User: The target is a sigma-54 factor interaction domain-containing protein from Methylocucumis oryzae: MFTVILPPLRERREDIIPLAKFFLDKHAREFGFGYQGMAQDAEQCLMAYPWPGNVRELENMMERAIVLSGGKTVEIEHLPADILEDKQTKQAPTLQQNLLDTGLNLQVEQLEKRLIQEALNKTGDNKAKAAQLLAISERSLWYKIKKYF

The starting design is an 85-residue minibinder: QEEDVSPDELLYISYKIIKRVRKEGITSRKEFLRLISRMREAAYNPYEKEAYRMVERIVKEDGLSLDEAIEFLKELARFILEAKQ

Structure prediction before any mutation:
């Protein structure tokens, strides 16, 4: 078997954004999403990253981003933490470790309650199926239902 | 008592699994579980690995057929996307 070796993306940085857009469009079509573009700050993160996994890593990142965005504009939060660490974002250090505990807990509770409500609605209040949909045990679901409802 | 896998990872791997099942023509539960195991081993991200592990566990413990596993993944993905509104 013969393998063609391509130069790494860090040596052809002008290809990063065109390839990223190509992969976003390709995977959007495959998943049935619209593609509405990528925010400029997200593009800057892609340009700054060294791409140790080359084109395969770029495609995987764009595939993930289009799924997480649901076909809306790809924003910086749809990119993995690895790209953020290389960019060295200074605005949001590790705040969740210190001062966000109460706010984070409230946000987690509200999301969890909404997910449980939606799972029960979709399964016609079948708790066994709702627990499967939520990827938790029936016992855990019962405790959460009692906690929130 | 470990942290649950994040909804983002579950959403992403659900779409990846469904796409690979279609592209590889997977038609049996045994092939499906082998596919998930391969995708888990190939994942770089430990959180992604844990998401695959969770799906494997659910399919095995609940005895899901291939069709039931695919339907489960589709419903899970739709559920997470709708919750992000």
């Amino acid at each position: 078997m013969f393998t063609v070796i391509l130069p790494p993306l860090r040596e052809r940085r002008e290809d990063i954004i065109p390839l990223a857009k190509f992969f976003l469009d390709k995977h959007a079509r495959e998943f049935g999403f619209g593609y509405q573009g990528m925010a400029q700050d997200a593009e800057q993160c892609l340009m700054a990253y060294p791409w140790p996994g080359n084109v395969r890593e770029l495609e995987n990142m764009m595939e993930r981003a289009i799924v997480l965005s649901g076909g809306k504009t790809v924003e910086i939060e749809h990119l993995p933490a690895d790209i953020l660490e290389d960019k060295q974002t200074k605005q949001a250090p590790t705040l969740q470790q210190n001062l966000l505990d109460t706010g984070l807990n409230l946000q987690v509770e509200q999301l969890e309650k909404r997910l449980i409500q939606e799972a029960l609605n979709k399964t016609g209040d079948n708790k066994a199926k709702a627990a499967q949909l939520l990827a938790i045990s029936e016992r855990s679901l019962w405790y959460k239902i009692k906690k929130y409802f | 008592q470990e942290e649950d896998v994040s909804p983002d990872e579950l959403l992403y791997i659900s779409y990846k699994i469904i796409k690979r099942v279609r592209k590889e023509g997977i038609t049996s539960r045994k092939e499906f579980l082998r596919l998930i195991s391969r995708m888990r081993e190939a994942a770089y991200n430990p959180y992604e690995k844990e998401a695959y592990r969770m799906v494997e566990r659910i399919v095995k413990e609940d005895g899901l057929s291939l069709d039931e596993a695919i339907e489960f993944l589709k419903e899970l993905a739709r559920f997470i996307l709708e919750a992000k509104q």

Where do they meet?

Model: The binder's first helix lays Leu11, Tyr12 and Tyr15 along a site formed by the target's hydrophobic Phe31, Phe33, Val67 and Leu68 and charged Glu30, Glu63 and Arg64. From its fourth helix, Phe79 reaches target Leu115 and Leu134. All structures and binding effects here are computed and would need testing at the bench.

User: What happens in the first round, with binder glutamate 75 to methionine and arginine 78 to tryptophan?

Model: Computed binding goes down. Glu75 only grazes target Leu133, and Arg78 has no stable partner. With both fourth-helix charges replaced, the binder cannot be placed reliably, which those sparse contacts don't explain.

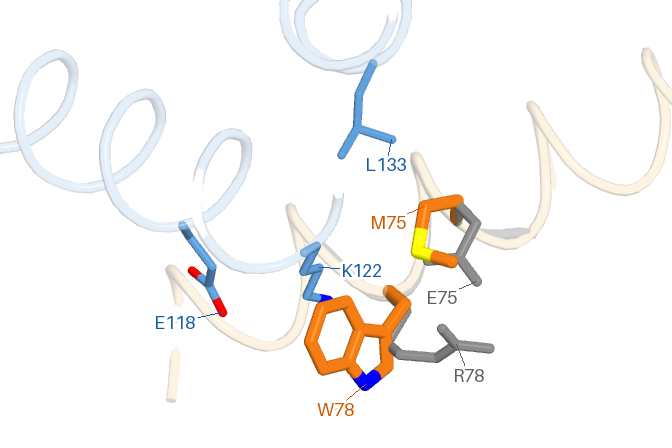
Glutamate 75 to methionine and arginine 78 to tryptophan, overlaid on the earlier pose near target Glu118, Lys122 and Leu133, with old side chains gray, new orange and target blue. In every panel, a dashed line is a polar contact in that particular model; the discussion ignores those that don't recur across predictions.

User: And leucine 11 to isoleucine, lysine 23 to tyrosine, leucine 81 to phenylalanine and glutamate 82 to lysine?

Model: The calculation disfavors them. Originally, Leu11 rests on target Val67 and Leu68, and Leu81 on target Phe33. Reshaping these side chains may spoil their fit, but the variant's pose is too uncertain to tell.

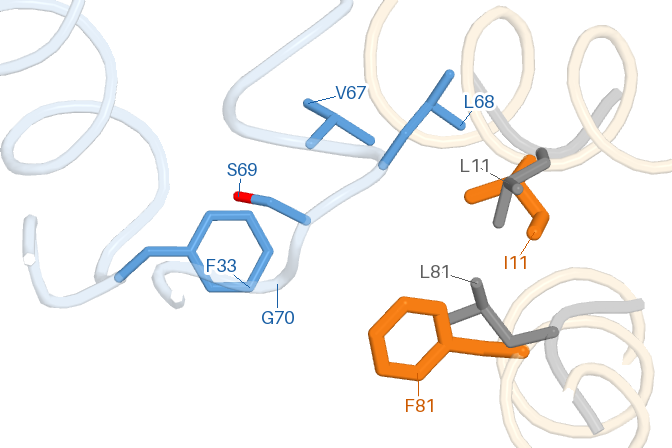
Leucine 81 to phenylalanine and leucine 11 to isoleucine, near target Phe33, Val67 and Leu68.

User: What about tyrosine 15 to methionine with phenylalanine 72 to serine?

Model: This variant is predicted to bind more tightly and becomes the best design so far. The pose shifts, with Met15 keeping tyrosine's target partners, Phe31, Phe33 and Val67. Flexible methionine may fit them better, though the mutation at 72, which makes no lasting contact, could also contribute.

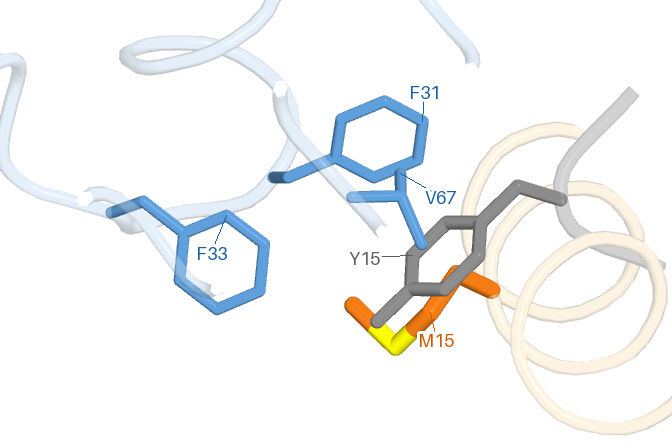
Tyrosine 15 to methionine, beside target Phe31, Phe33 and Val67.

User: From there, leucine 10 to alanine, glutamate 75 to asparagine and leucine 76 to glutamate?

Model: They are predicted to weaken binding. In the best design so far, Glu75 touches target Lys146 and Leu76 lies against target Trp142. The variant has no dependable pose, perhaps because losing two leucines removes hydrophobic support.

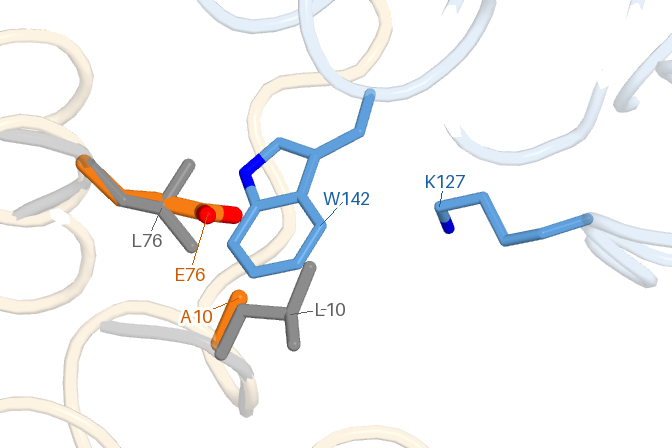
Leucine 76 to glutamate and leucine 10 to alanine, overlaid on the earlier pose near target Lys127 and Trp142.

User: How about leucine 76 to phenylalanine, isoleucine 80 to valine and leucine 81 to isoleucine?

Model: Computed binding drops. The leucines meet target Trp142 and Phe33, whereas the variant's placement is uncertain. All three replacements remain hydrophobic, suggesting that shape matters too.

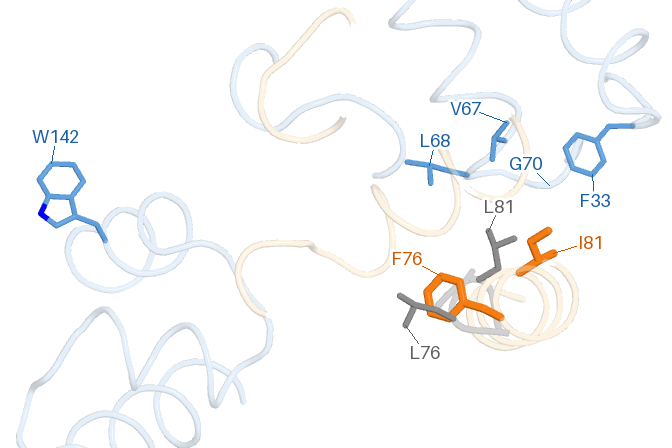
Leucine 81 to isoleucine and leucine 76 to phenylalanine, with target Phe33 and Trp142.

User: And glutamate 3 to arginine with glutamate 48 to glutamine?

Model: The calculation favors the pair, so both carry forward. Loop position 3 still has no stable partner, while Gln48 now brushes target Arg64. The binder shifts and its Lys16 gains a salt bridge to target Glu63, so the benefit may be indirect.

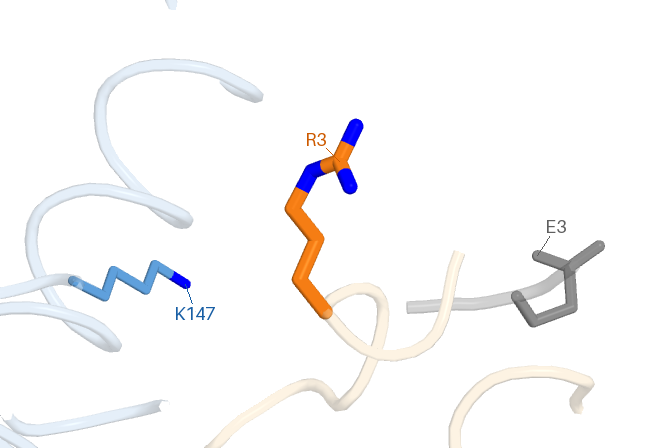
Glutamate 3 to arginine near target Lys147, with the old binder overlaid on the new pose.

User: What do leucine 64 to tyrosine and glutamate 68 to arginine do?

Model: Predicted binding is about the same, and neither is kept. Neither original residue engages the target. Despite a different pose, Tyr64 only skims target Asn105 and Arg68 finds no lasting partner.

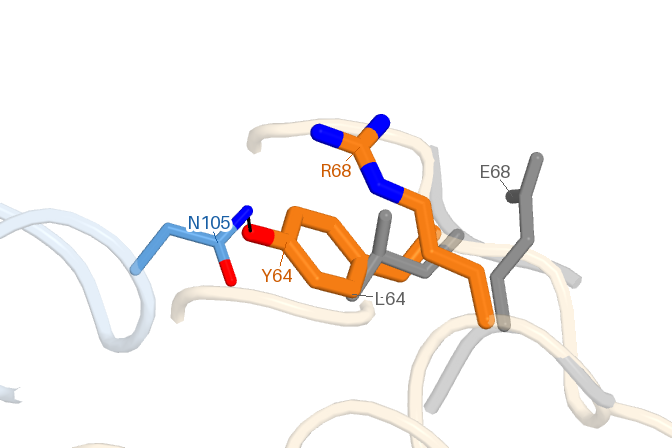
Leucine 64 to tyrosine and glutamate 68 to arginine, overlaid in the new pose with target Asn105.

User: Next, alanine 42 to glutamate, isoleucine 58 to glutamine, leucine 76 to arginine and alanine 83 to valine?

Model: Computed binding goes up, and all four are kept. Positions 58 and 76, unengaged in the preceding design, now hydrogen-bond to the target backbone: Gln58 at Gln132, and Arg76 at Gln132 and Leu133. Where Ala83 grazed target Leu111, the larger valine sits against target Arg114, Leu115 and Glu118. Glu42 has no stable contact. Long hydrogen-bond donors and fuller packing plausibly help, but the pose also shifts and no mutation is isolated.

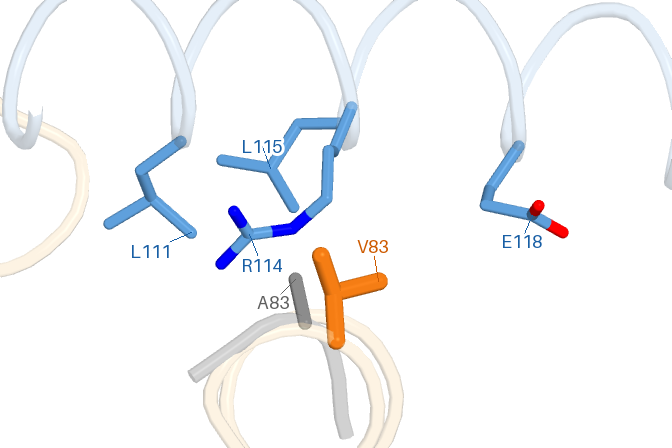
Alanine 83 to valine, overlaid in the new pose near target Leu111, Arg114, Leu115 and Glu118.

User: What about proline 7 to leucine, lysine 16 to tryptophan and arginine 22 to histidine?

Model: This version is predicted to bind more weakly. Leu7 and His22 find new contacts in a shifted pose, but Trp16 loses lysine's salt bridge to target Glu63. Binder Glu9 also loses its bridge to target Arg64, and these losses may outweigh the added packing.

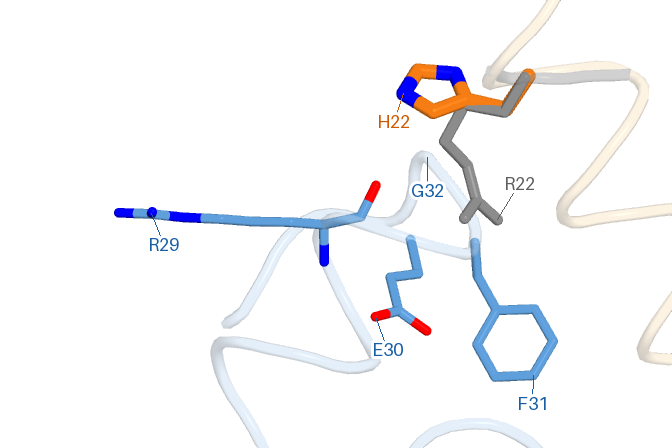
Arginine 22 to histidine, overlaid in the new pose near target Arg29, Glu30, Phe31 and Gly32.

User: And leucine 11 to alanine with methionine 15 to phenylalanine?

Model: They are disfavored by the calculation. In a different pose, Phe15 keeps methionine's partners, but Ala11 loses target Val67 and scarcely reaches Leu68. Alanine is probably too short to cover that hydrophobic surface.

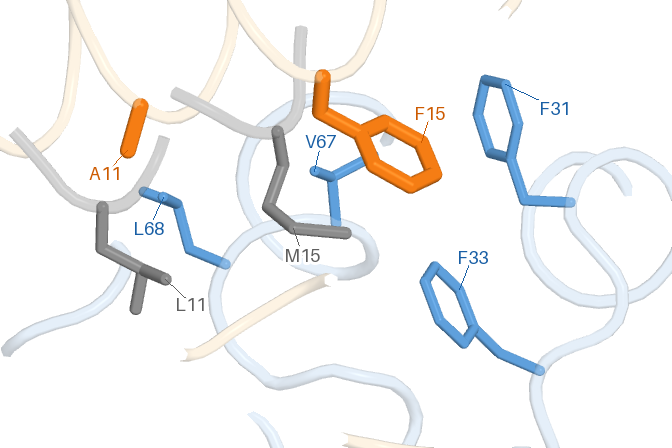
Methionine 15 to phenylalanine and leucine 11 to alanine, with target Phe31, Phe33, Val67 and Leu68.

User: How do proline 7 to glycine, lysine 16 to methionine and phenylalanine 79 to isoleucine fare?

Model: Computed binding falls sharply, and no reliable pose emerges. The mutations remove Pro7's ring from target Leu111 and Leu115, Lys16's charge from target Glu63, and Phe79's broad face from target Leu115, Glu118, Ala119 and Leu133. Any of these could matter.

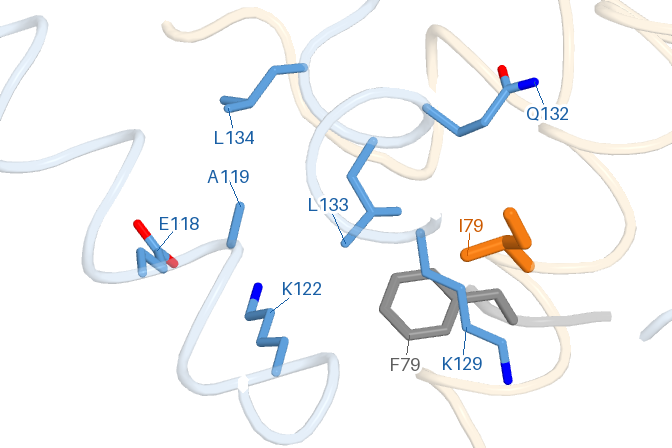
Phenylalanine 79 to isoleucine, near target Glu118, Ala119, Lys122 and Leu133.

User: What about leucine 11 to isoleucine with isoleucine 80 to valine?

Model: The pair is predicted to weaken binding. Ile11 keeps target Leu68 but loses Val67, and the shorter Val80 no longer holds target Leu115. Even small changes in branching and length appear to loosen the fit.

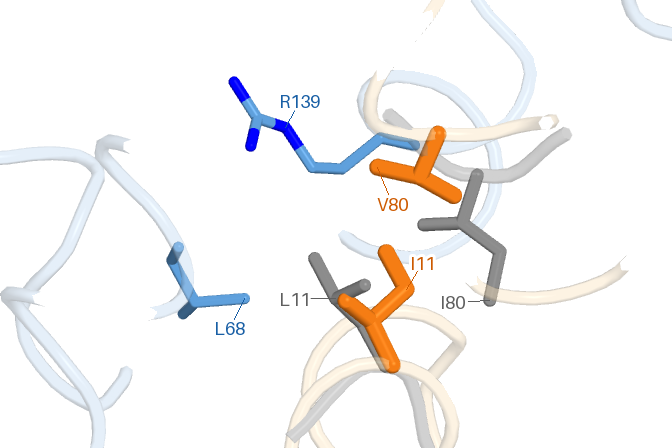
Leucine 11 to isoleucine and isoleucine 80 to valine, overlaid in the new pose with target Leu68 and Arg139.

User: And proline 7 to glutamate, leucine 11 to tyrosine, aspartate 62 to glutamate and phenylalanine 79 to tyrosine?

Model: Computed binding goes down. The binder sits differently, with positions 7, 62 and 79 disengaged and Tyr11 retaining only target Val67. Added polar groups may suit the hydrophobic patches poorly.

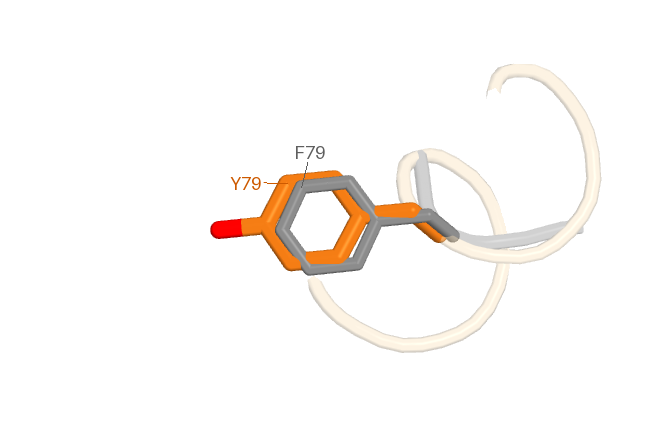
Phenylalanine 79 to tyrosine, overlaid in the new pose, with no target residue near enough to draw.

User: Next, glutamate 2 to threonine, lysine 16 to leucine and lysine 19 to arginine?

Model: This variant is predicted to bind far more weakly. Beforehand, Glu2 hydrogen-bonds to target Ser137 and both lysines pair with target Glu63, while Lys19 also engages target His27, Glu30 and Phe31. Disturbing that network is a plausible cause, though the new contacts cannot be assigned.

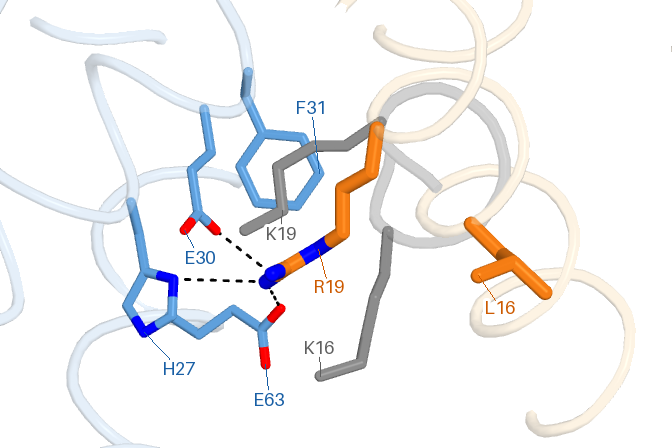
Lysine 19 to arginine and lysine 16 to leucine, near target His27, Glu30, Phe31 and Glu63.

User: What about lysine 19 to arginine with lysine 84 to leucine?

Model: The calculation strongly disfavors them and yields no trustworthy pose. Arginine keeps the charge, but its broader tip may not fit Lys19's network. Lys84, which touches target Leu111, also changes, so neither round isolates position 19.

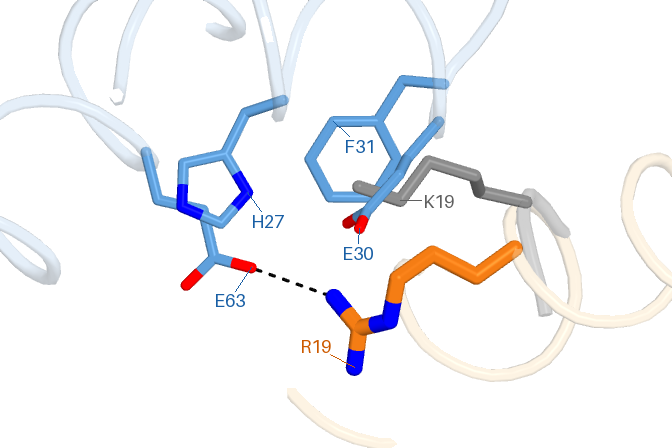
Lysine 19 to arginine, near target His27, Glu30, Phe31 and Glu63.

User: And tyrosine 12 to isoleucine with arginine 76 to serine?

Model: Computed binding drops steeply. Ile12 still meets target Arg64 but cannot supply tyrosine's hydrogen bond to target Glu63. Short Ser76 keeps the backbone bond to target Leu133 while losing Gln132 and Ala135. Binder Lys16 and Gln58 lose their polar links too, suggesting damage on both sides of the interface.

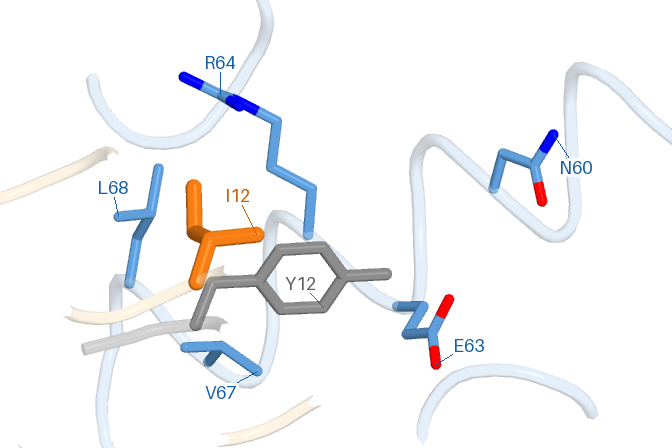
Tyrosine 12 to isoleucine, near target Glu63, Arg64, Val67 and Leu68.

User: How about methionine 54 to alanine, aspartate 62 to glutamate and leucine 64 to methionine?

Model: They are predicted to strengthen binding and carry forward. The local contacts don't explain it: Ala54 gives up most of methionine's contact with target Ala135 and Ile136, while Glu62 and Met64 merely brush target Gln132. The gain may arise elsewhere, as binder Leu81 regains target Phe33 and binder Gln85 hydrogen-bonds to target Lys72.

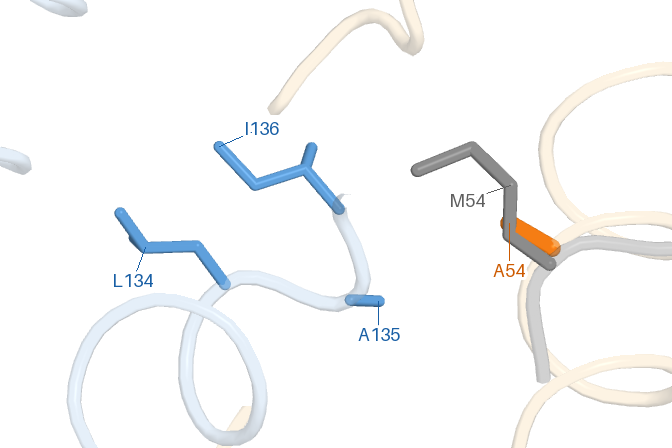
Methionine 54 to alanine, near target Leu134, Ala135 and Ile136.

User: And aspartate 8 to phenylalanine, asparagine 45 to leucine and lysine 84 to methionine?

Model: Computed binding is essentially unchanged, so the best design so far stays. Phe8 keeps target Leu68 and adds Val108 and Leu111, Leu45 reaches target Pro80, and Met84 retains target Leu111. Binder Gln85 loses target Lys72, however, possibly offsetting the extra hydrophobic contact.

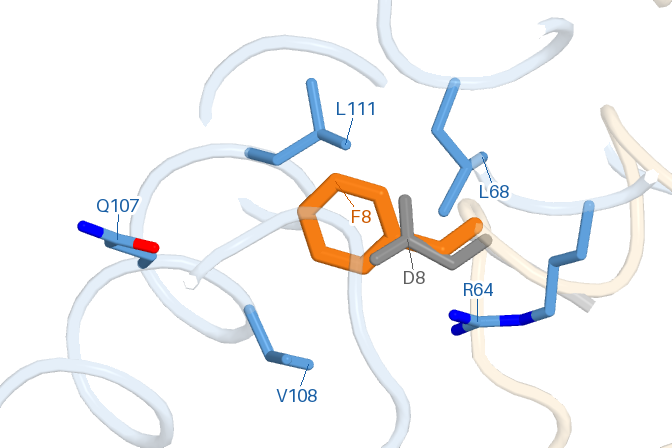
Aspartate 8 to phenylalanine, near target Leu68, Val108 and Leu111.

User: Which design comes out best overall?

Model: The one from round seventeen, which also inherits the mutations of rounds three, six and eight. It is predicted to bind far more tightly than the start, with a confidently modelled interface: QERDVSPDELLYISMKIIKRVRKEGITSRKEFLRLISRMREEAYNPYQKEAYRAVERQVKEEGMSLDEAIESLKERARFILEVKQ

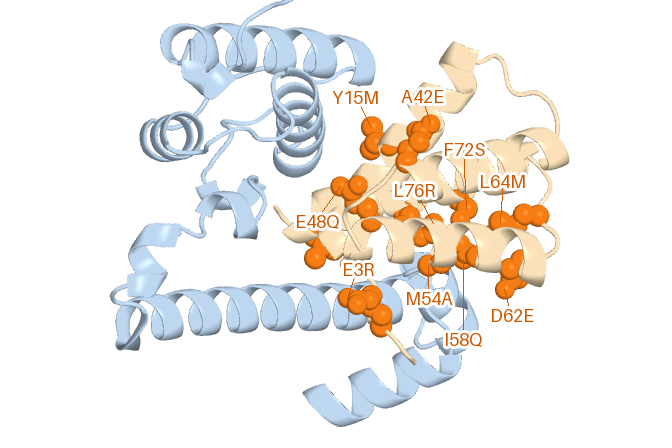
The final complex, with the target pale blue, the binder pale orange and mutated side chains as orange spheres.

User: What does this target want from a binder?

Model: On the first helix, the predictions favor hydrophobic Leu11 and flexible Met15 against the target's Phe31, Phe33, Val67 and Leu68 patch. Around them, binder Tyr12 donates a hydrogen bond to target Glu63, binder Lys16 and Lys19 counter the acidic patch of target Glu30 and Glu63, and binder Glu9 pairs with target Arg64.

On the fourth helix, they favor aromatic Phe79 with aliphatic Ile80 and Val83 around target Leu115. Long donors, Arg76 and the third helix's Gln58, reach the target backbone around Gln132.

Because the mutations come in groups, individual preferences remain inferences. Still, the predictions argue against shrinking or reshaping binder Leu11, removing Lys16's charge, substituting arginine at 19, shortening Arg76, or replacing Tyr12 or Phe79.